Varying an antibody against a pentapeptide repeat protein

The target, a pentapeptide repeat-containing protein from Burkholderia pseudomallei: MSTLSGNFFVLKNVDSDKILWQGIAASATAAIEAAVATGADLNGIDMCGFDLTGLSCGCAKMAGAEYKGATLRNANLAGSDFTGATFAGADLRGANFGGCVMKGANLSGAMVDEGTSFKGTEW

The starting antibody Fv: VH: QVQLVQSGAEVKKPGSSVKVSCKASGYISTDLLLHWVRQAPGQGLEWIGVISLEDELAAYNQKFKGRATITADKSTSTAYMELSSLRSEDTAVYYCARLIDEDEDEDDLGDVWGQGTLVTVSS VL: QIQLTQSPSSLSASVGDRVTITCSASSSNKWFYWYQQKPGKAPKAWIYKISNLASGVPSRFSGSGSGTDYTLTISSLQPEDFATYYCQQLTSTGITFGGGTKVEIK

Structure prediction before any mutation:
């Protein structure tokens, strides 16, 4: 019997308000990682303003995802589908987008640095 | 369809603890969340917290942090809610429930509630 | 913290009357529910996602929402509608119930 504790999270589609994942996790980053681990379709997930520093998840299905104003410093998102996603004003310094699909993605005002990788990204 | 069966009624003295069990049977999905809700006599419903039976992780209503402990034993599909430092105001029926969180157009699962466990706190 | 203010706390009405129960939330979302509870029984979901009737709920019940104000309406009250009704909202941090409305048949 265990006594593990966390926070309740409800992750939703930005337009439909559909629940894409709900559960208990230690942080927003852990919740997103758990959601991605299910292999679930996270298209349109609303992550606006979230602190996702160090998020480690690849091959995510996140077309149309909203990261406006989010912090993704040093996140590893390699191999993910961000078709039509927005990172407007997001902090992407140190993030790895290697091998992602970013067709139609909006990066207006996003912060990047020499650590940010788009190697092999499909635009 | 999941079924929820709770432990029997309890009579407790102020200052003691109570542990109520909720056994899930039937169809148990890996994303099953069991909520704990109480109702004092003649009063409304009050959410205590929630547990993921698969992950054995719990989250709490802030009001009950420090007094409530929600746990699970995955091997027996049983959740537990323990409330410590009992007071007369804790006299209530305690329910476990799977609540409606489905998004759409499924004419399948409604909410499922345990039968309730009366906990009486008296000197 | 999310708060739900439900009114009235109780009402008495005659068979055939139109009854309206209201619930005000501190934030708006579609994950808003109504529960019916009869004495000695667990609550059960009655209306989910603002306006959808749960299975078996008679069509005389309806739900609506505008901004942060939500209503449950019984168009023609029947004797079996004697119960207490609770609103409930699911948010990213948990669940909140309203204080309840006890409906008594005259």
């Amino acid at each position: 019997m265990s006594t593990l504790s966390g926070n309740f999270f409800v992750l939703k589609n930005v337009d439909s308000d559909k629940i894409l994942w709900q559960g208990i996790a230690a942080s927003a980053t852990a919740a997103i990682e758990a959601a991605v681990a299910t292999g679930a379709d996270l298209n349109g997930i609303d992550m606006c303003g979230f602190d996702l520093t160090g998020l480690s998840c690849g091959c995510a299905k996140m077309a149309g995802a909203e990261y406006k104003g989010a912090t993704l410093r040093n996140a590893n998102l390699a191999g993910s589908d961000f078709t039509g996603a927005t990172f407007a004003g997001a902090d992407l310094r140190g993030a790895n987008f290697g091998g992602c699909v970013m067709k139609g993605a909006n990066l207006s005002g996003a912060m990047v640095d020499e650590g940010t990788s788009f190697k092999g990204t499909e635009w | 369809q999941v079924q929820l069966v709770q432990s029997g009624a309890e009579v407790k003295k102020p200052g003691s603890s109570v542990k109520v069990s909720c056994k899930a049977s039937g169809y148990i999905s890996t994303d099953l969340l069991l909520h704990w809700v109480r109702q004092a006599p003649g009063q409304g419903l009050e959410w205590i917290g929630v547990i993921s039976l698969e992950d054995e992780l719990a989250a709490y209503n802030q009001k009950f942090k420090g007094r409530a402990t929600i746990t699970a034993d995955k091997s027996t599909s049983t959740a537990y809610m323990e409330l410590s430092s009992l007071r007369s105001e804790d006299t209530a029926v305690y329910y476990c429930a799977r609540l409606i969180d489905e998004d759409e157009d499924e004419d399948d699962l409604g909410d499922v509630w345990g039968q309730g466990t009366l906990v009486t706190v008296s000197s | 913290q999310i708060q739900l203010t439900q009114s009235p706390s109780s009402l008495s009405a005659s068979v055939g009357d139109r009854v309206t129960i209201t619930c005000s939330a501190s934030s708006s979302n579609k994950w808003f529910y109504w529960y019916q509870q009869k004495p000695g029984k667990a609550p059960k979901a009655w209306i989910y996602k603002i306006s959808n009737l749960a299975s078996g709920v008679p069509s005389r019940f309806s739900g609506s929402g505008s901004g942060t104000d939500y209503t449950l309406t019984i168009s023609s009250l029947q004797p079996e509608d004697f119960a207490t009704y609770y609103c409930q909202q699911l948010t990213s941090t948990g669940i909140t119930f309203g204080g309840g409305t006890k409906v008594e048949i005259k």

HC and LC mark the antibody's heavy and light chains, numbered sequentially along each sequence. Both the structures and the effects on binding described here come from prediction, with no laboratory measurement behind them.

The site spans target strands bearing Phe8, Val10 and Ile24, plus nearby loops. In the starting design, CDR-H2 lies against target Leu4, Phe8 and Ile24, while CDR-L3 meets Phe8 and Val10. CDR-L1 covers target Asp17 to Ile19, and CDR-H1 and CDR-H3 reach Gln22. Each variant is built on the current lead, the best design so far.

1. HC p.Leu57Thr puts a shorter, polar side chain in place of a CDR-H2 leucine that rests against target Leu4 and Ile24. Relative to the starting design, it weakens the predicted interaction. No reliable pose emerges, but lost hydrophobic contact is a plausible cause.

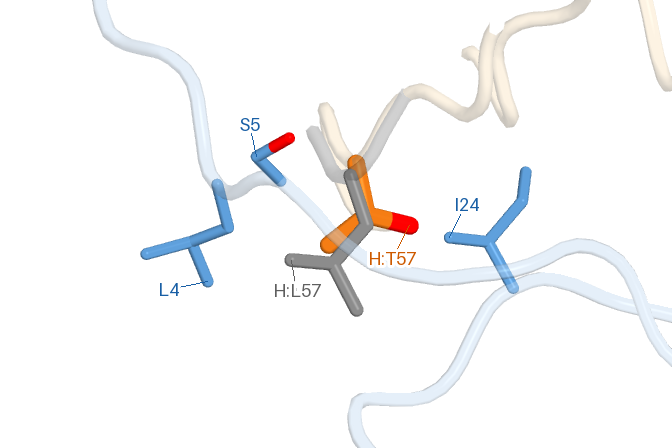
HC p.Leu57Thr, with the old side chain gray, the new one orange, and target Leu4, Ser5 and Ile24 blue. Only one of the repeated predictions is pictured each time, with dashes for its possible hydrogen bonds; only those that persist from model to model count as bonds in the text.

2. LC p.Leu90Phe enlarges a CDR-L3 residue nestled against target Phe8 and Val10. With it, the modelled complex seems more loosely bound. The new contacts are uncertain, though a rigid ring may fit this spot less well than leucine.

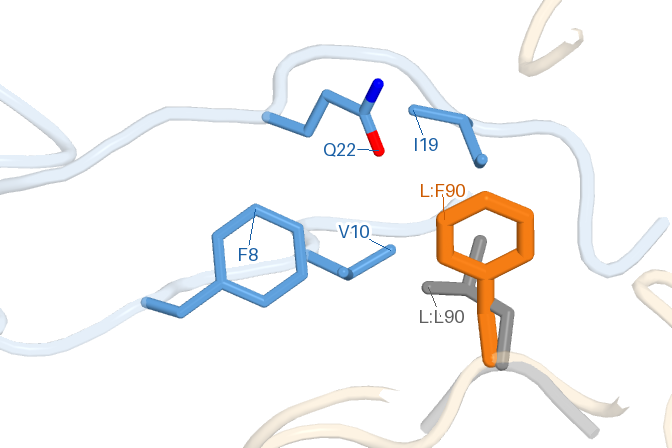
LC p.Leu90Phe with target Phe8, Val10, Ile19 and Gln22.

3. HC p.Ala58Met lengthens a CDR-H2 residue whose backbone hydrogen-bonds to the backbones of target Leu4 and Gly6. The variant behaves as a compromised binder in the prediction. Its placement is unresolved; perhaps a long side chain hinders the close approach those bonds need.

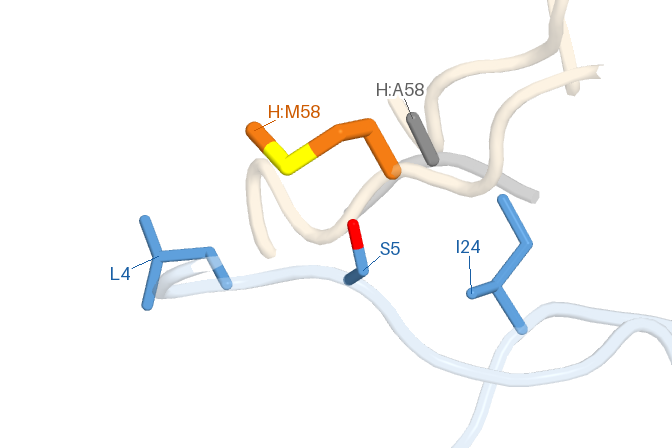
HC p.Ala58Met with target Leu4, Ser5 and Ile24.

4. HC p.Ala58Val alters the same backbone-bonding residue, together with HC p.Asp103Trp at a CDR-H3 position with no stable target contact. The pair makes the computed interaction weaker than the current lead's. No dependable structure results. Branched valine may crowd the backbone pairing, but either mutation could be responsible.

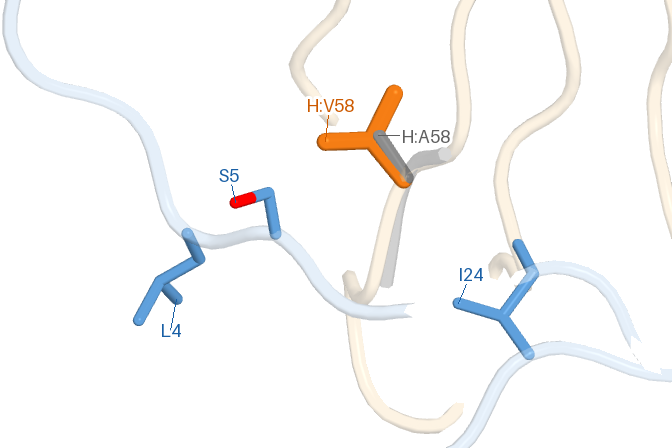
HC p.Ala58Val with target Leu4, Ser5 and Ile24.

5. HC p.Glu106Asp shortens an acidic CDR-H3 residue that has no lasting hold on the target. The predicted complex seems just as tightly bound, and the lead is unchanged. Aspartate keeps the charge and also stays unengaged, which probably explains the tie.

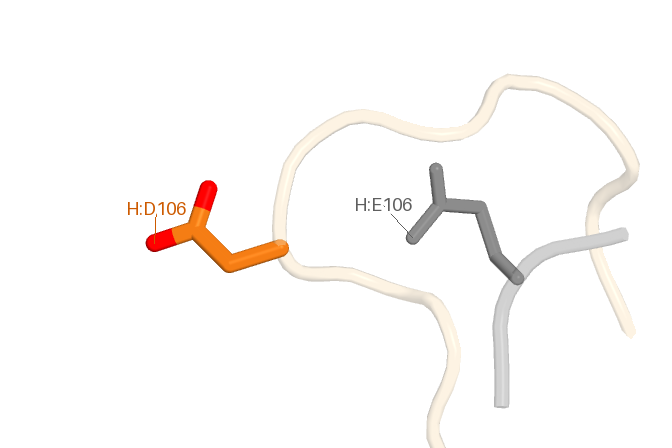
HC p.Glu106Asp, with the old binder overlaid on the new pose and no target residue close enough to draw.

6. HC p.Asp55Tyr replaces a CDR-H2 aspartate that makes no consistent target contact. The variant is predicted to bind on a par with the current lead and is set aside. Tyrosine finds no partner either. Backbone hydrogen bonds appear from HC Glu56 to target Leu4 and from HC Ala72 to target Thr3, without evident net benefit.

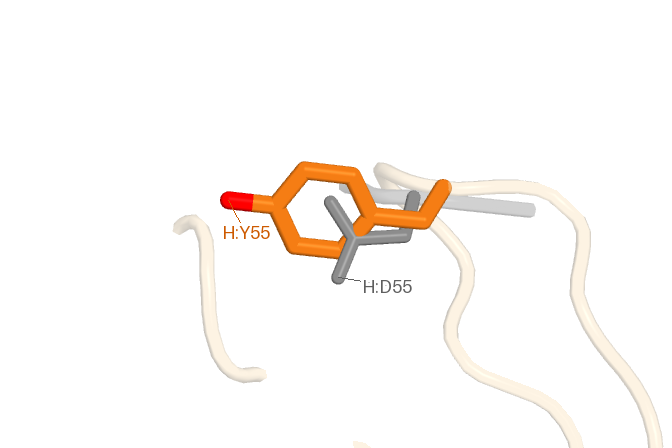
HC p.Asp55Tyr, with no target residue near enough to show.

7. LC p.Thr91Ser removes a methyl group from a CDR-L3 residue that only grazes target Phe8 and Val10. It makes the predicted interaction stronger, and this variant becomes the current lead. Serine brushes the same two residues, so the contacts leave the gain unexplained.

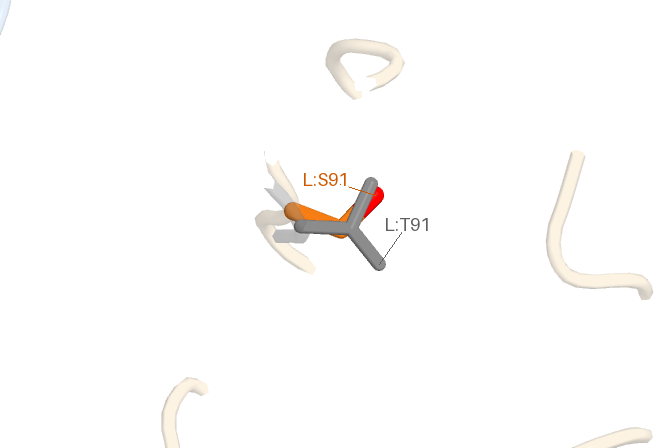
LC p.Thr91Ser, with no target residue within drawing range.

8. HC p.Ala59Gly removes the side chain of a CDR-H2 alanine tucked against target Asn7, Phe8 and Ile24. The modelled complex seems far more loosely bound. The antibody cannot be placed with confidence. Losing the methyl probably leaves a hydrophobic gap, and glycine may also loosen the backbone beside HC Ala58.

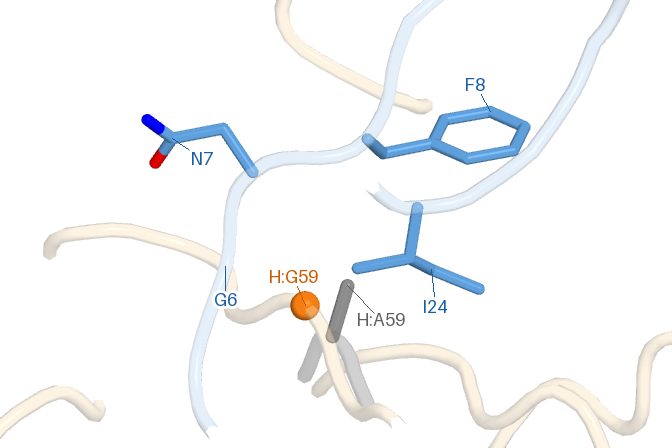
HC p.Ala59Gly with target Gly6, Asn7, Phe8 and Ile24.

9. HC p.Ile100Phe adds a ring at a CDR-H3 position that lacks steady contact with the target. The variant is computed to be equivalent to the current lead, which stays. LC Lys30 picks up a contact with target Ser16, but the ring itself remains unengaged, consistent with the tie.

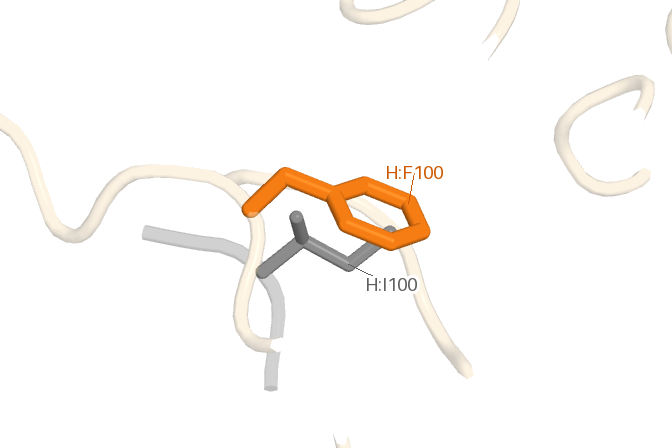
HC p.Ile100Phe, with no target residue close enough to appear.

10. HC p.Ile51Val trims a CDR-H2 residue in faint contact with target Ile24. It strengthens the predicted interaction and is carried forward. Valine skims target Thr3 and Ile24, while the backbones of HC Glu56 and HC Ala72 bond to target Leu4 and Thr3, respectively. The loop may settle more snugly, although the same bonds brought no gain in variant 6.

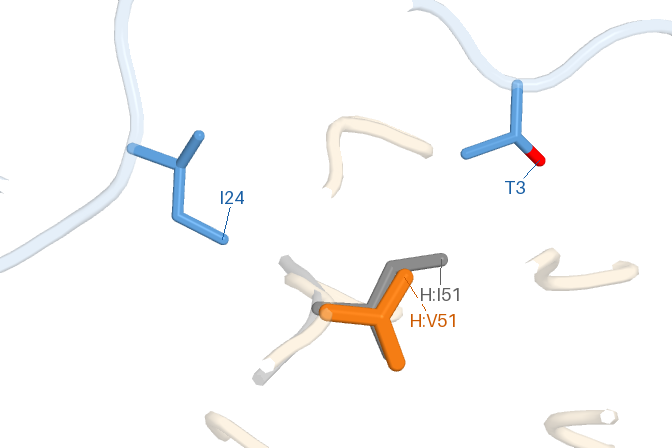
HC p.Ile51Val with target Thr3 and Ile24.

11. HC p.Ile100Phe, at the unengaged CDR-H3 position, is paired with LC p.Ser92Arg, where serine lightly touches target Phe8 and Val10. The modelled complex seems more tightly bound, and both mutations join the lead. Arginine forms a salt bridge with target Asp46, hydrogen-bonds to the Cys48 backbone, lies against Phe50 and pairs its own backbone with that of Val10. HC His35 and HC Trp47 also close onto target Phe8.

Arginine's long arm and positive tip appear to suit a patch offering an aromatic ring and an acid. It is the likelier source of the gain, since HC Phe100 still has no stable contact and was neutral alone on an earlier lead.

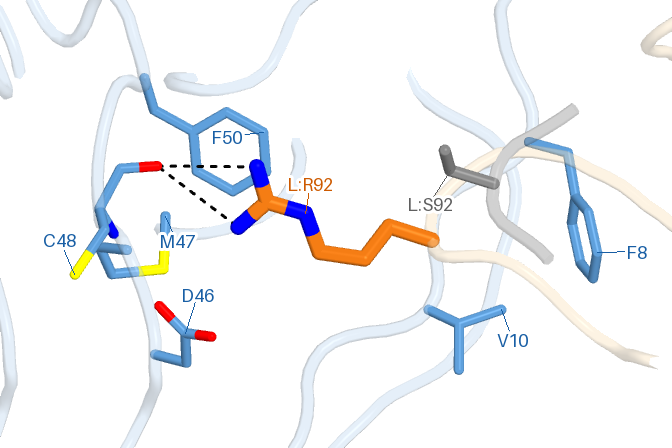
LC p.Ser92Arg with target Phe8, Val10, Asp46, Met47, Cys48 and Phe50.

12. LC p.Leu90Val shortens the leucine on target Phe8 and Val10, while LC p.Thr93Asp adds charge where threonine grazes Phe8. The variant is predicted to be a poorer binder. Valine reaches only target Val10, and aspartate holds nothing steadily. LC Arg92 loses its backbone bond to target Val10, HC Trp47 leaves Phe8, and LC Lys30 leaves Asp17. New contacts from HC Phe100 to target Gln22 and LC Ile95 to Phe8 apparently fail to compensate. The two mutations' effects cannot be separated.

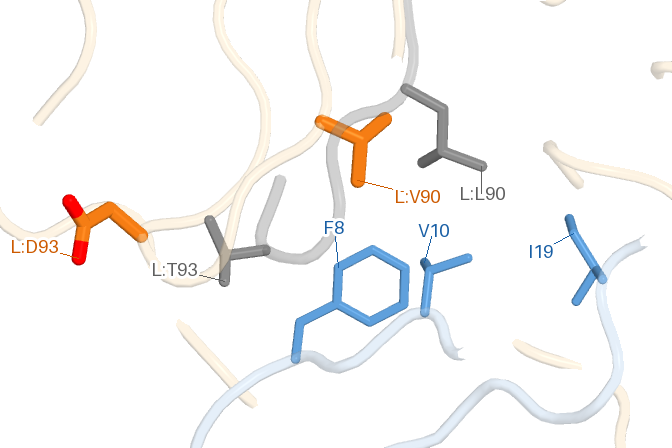
LC p.Leu90Val and LC p.Thr93Asp with target Phe8, Val10 and Ile19.

13. LC p.Thr93Leu changes only that threonine at the edge of target Phe8. Relative to the current lead, it makes the computed interaction weaker. Leucine finds no lasting contact, HC Trp47 leaves target Phe8, and LC Arg92 loses both its backbone bond to Val10 and its salt bridge to Asp46. Threonine may help position its neighbour, which would also fit variant 12.

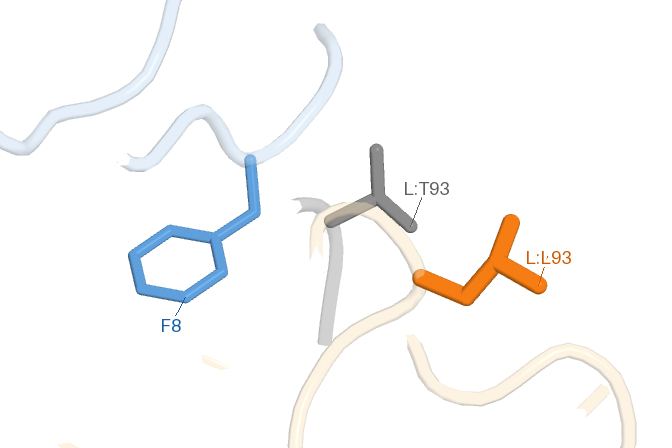
LC p.Thr93Leu with target Phe8.

14. LC p.Arg92Tyr replaces the arginine that engages target Val10, Asp46, Cys48 and Phe50. The predicted complex seems more loosely bound. Tyrosine retains only the Phe50 contact, and HC Trp47 parts from target Phe8, though the HC Phe100 backbone gains a bond to Gln22. This suggests that arginine's polar interactions matter beyond its packing.

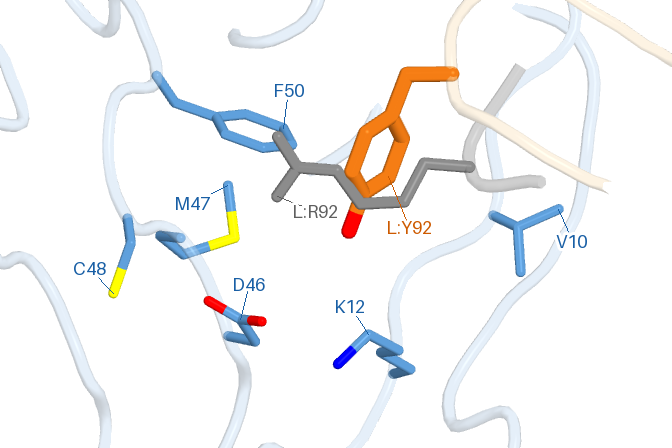
LC p.Arg92Tyr with target Val10, Lys12, Asp46, Met47, Cys48 and Phe50.

15. HC p.Ala58Phe puts a ring on the residue that pairs with the backbones of target Leu4 and Gly6. The variant is modelled as a compromised binder. Phenylalanine leans on target Leu4 and Ser5 and keeps the Gly6 bond, and LC Ile95 reaches Phe8. However, the Leu4 bond disappears and HC Ala59 loses target Ile24. Bulk seems to displace the loop, in line with the methionine and valine variants.

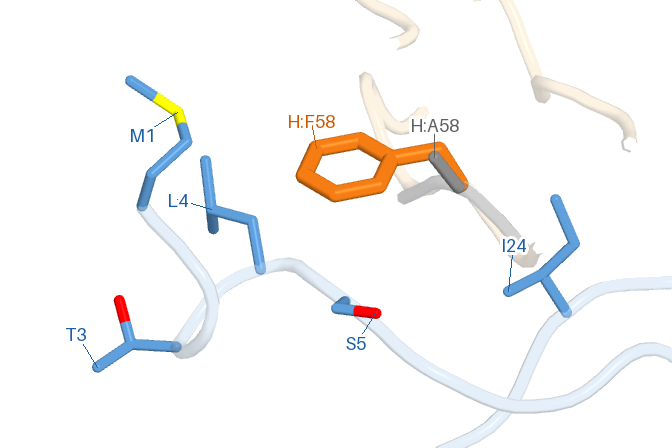
HC p.Ala58Phe with target Met1, Thr3, Leu4, Ser5 and Ile24.

The best design overall is variant 11, carrying HC p.Ile51Val, HC p.Ile100Phe, LC p.Thr91Ser and LC p.Ser92Arg. Its predicted binding is far better than the starting design's, and its interface is modelled with confidence.

Its sequence: VH: QVQLVQSGAEVKKPGSSVKVSCKASGYISTDLLLHWVRQAPGQGLEWIGVVSLEDELAAYNQKFKGRATITADKSTSTAYMELSSLRSEDTAVYYCARLFDEDEDEDDLGDVWGQGTLVTVSS VL: QIQLTQSPSSLSASVGDRVTITCSASSSNKWFYWYQQKPGKAPKAWIYKISNLASGVPSRFSGSGSGTDYTLTISSLQPEDFATYYCQQLSRTGITFGGGTKVEIK

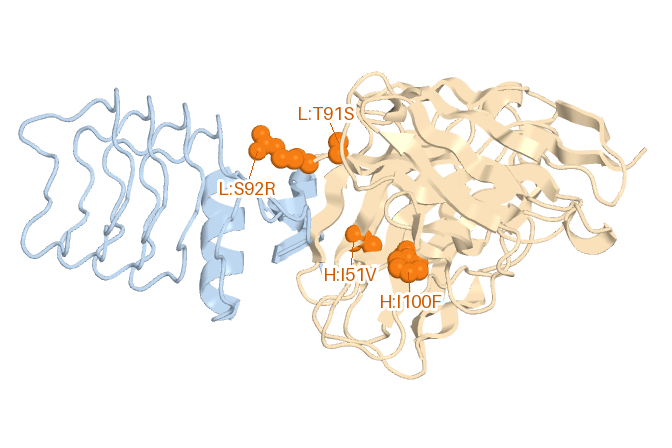
The whole final complex, with the target pale blue, the binder pale orange and side chains that differ from the start as orange spheres.

For this target, the predictions favor close backbone pairing of HC Glu56 and HC Ala58 with the target's Leu4 to Gly6 stretch, with a small side chain at HC 58. They also favor snug hydrophobic cover of target Leu4, Phe8, Val10 and Ile24, supplied by HC Val50, HC Leu57, HC Ala59 and LC Leu90. Arginine at LC 92 extends the interface to target Asp46 and Phe50, apparently supported by LC Thr93. The smaller HC Val51 and LC Ser91 are preferred too, for less clear reasons.

The predictions argue against bulk at HC 58, threonine at HC 57, phenylalanine at LC 90, tyrosine at LC 92, leucine at LC 93 and, above all, glycine at HC 59. Single mutations at the unengaged HC 55, 100 and 106 make little computed difference.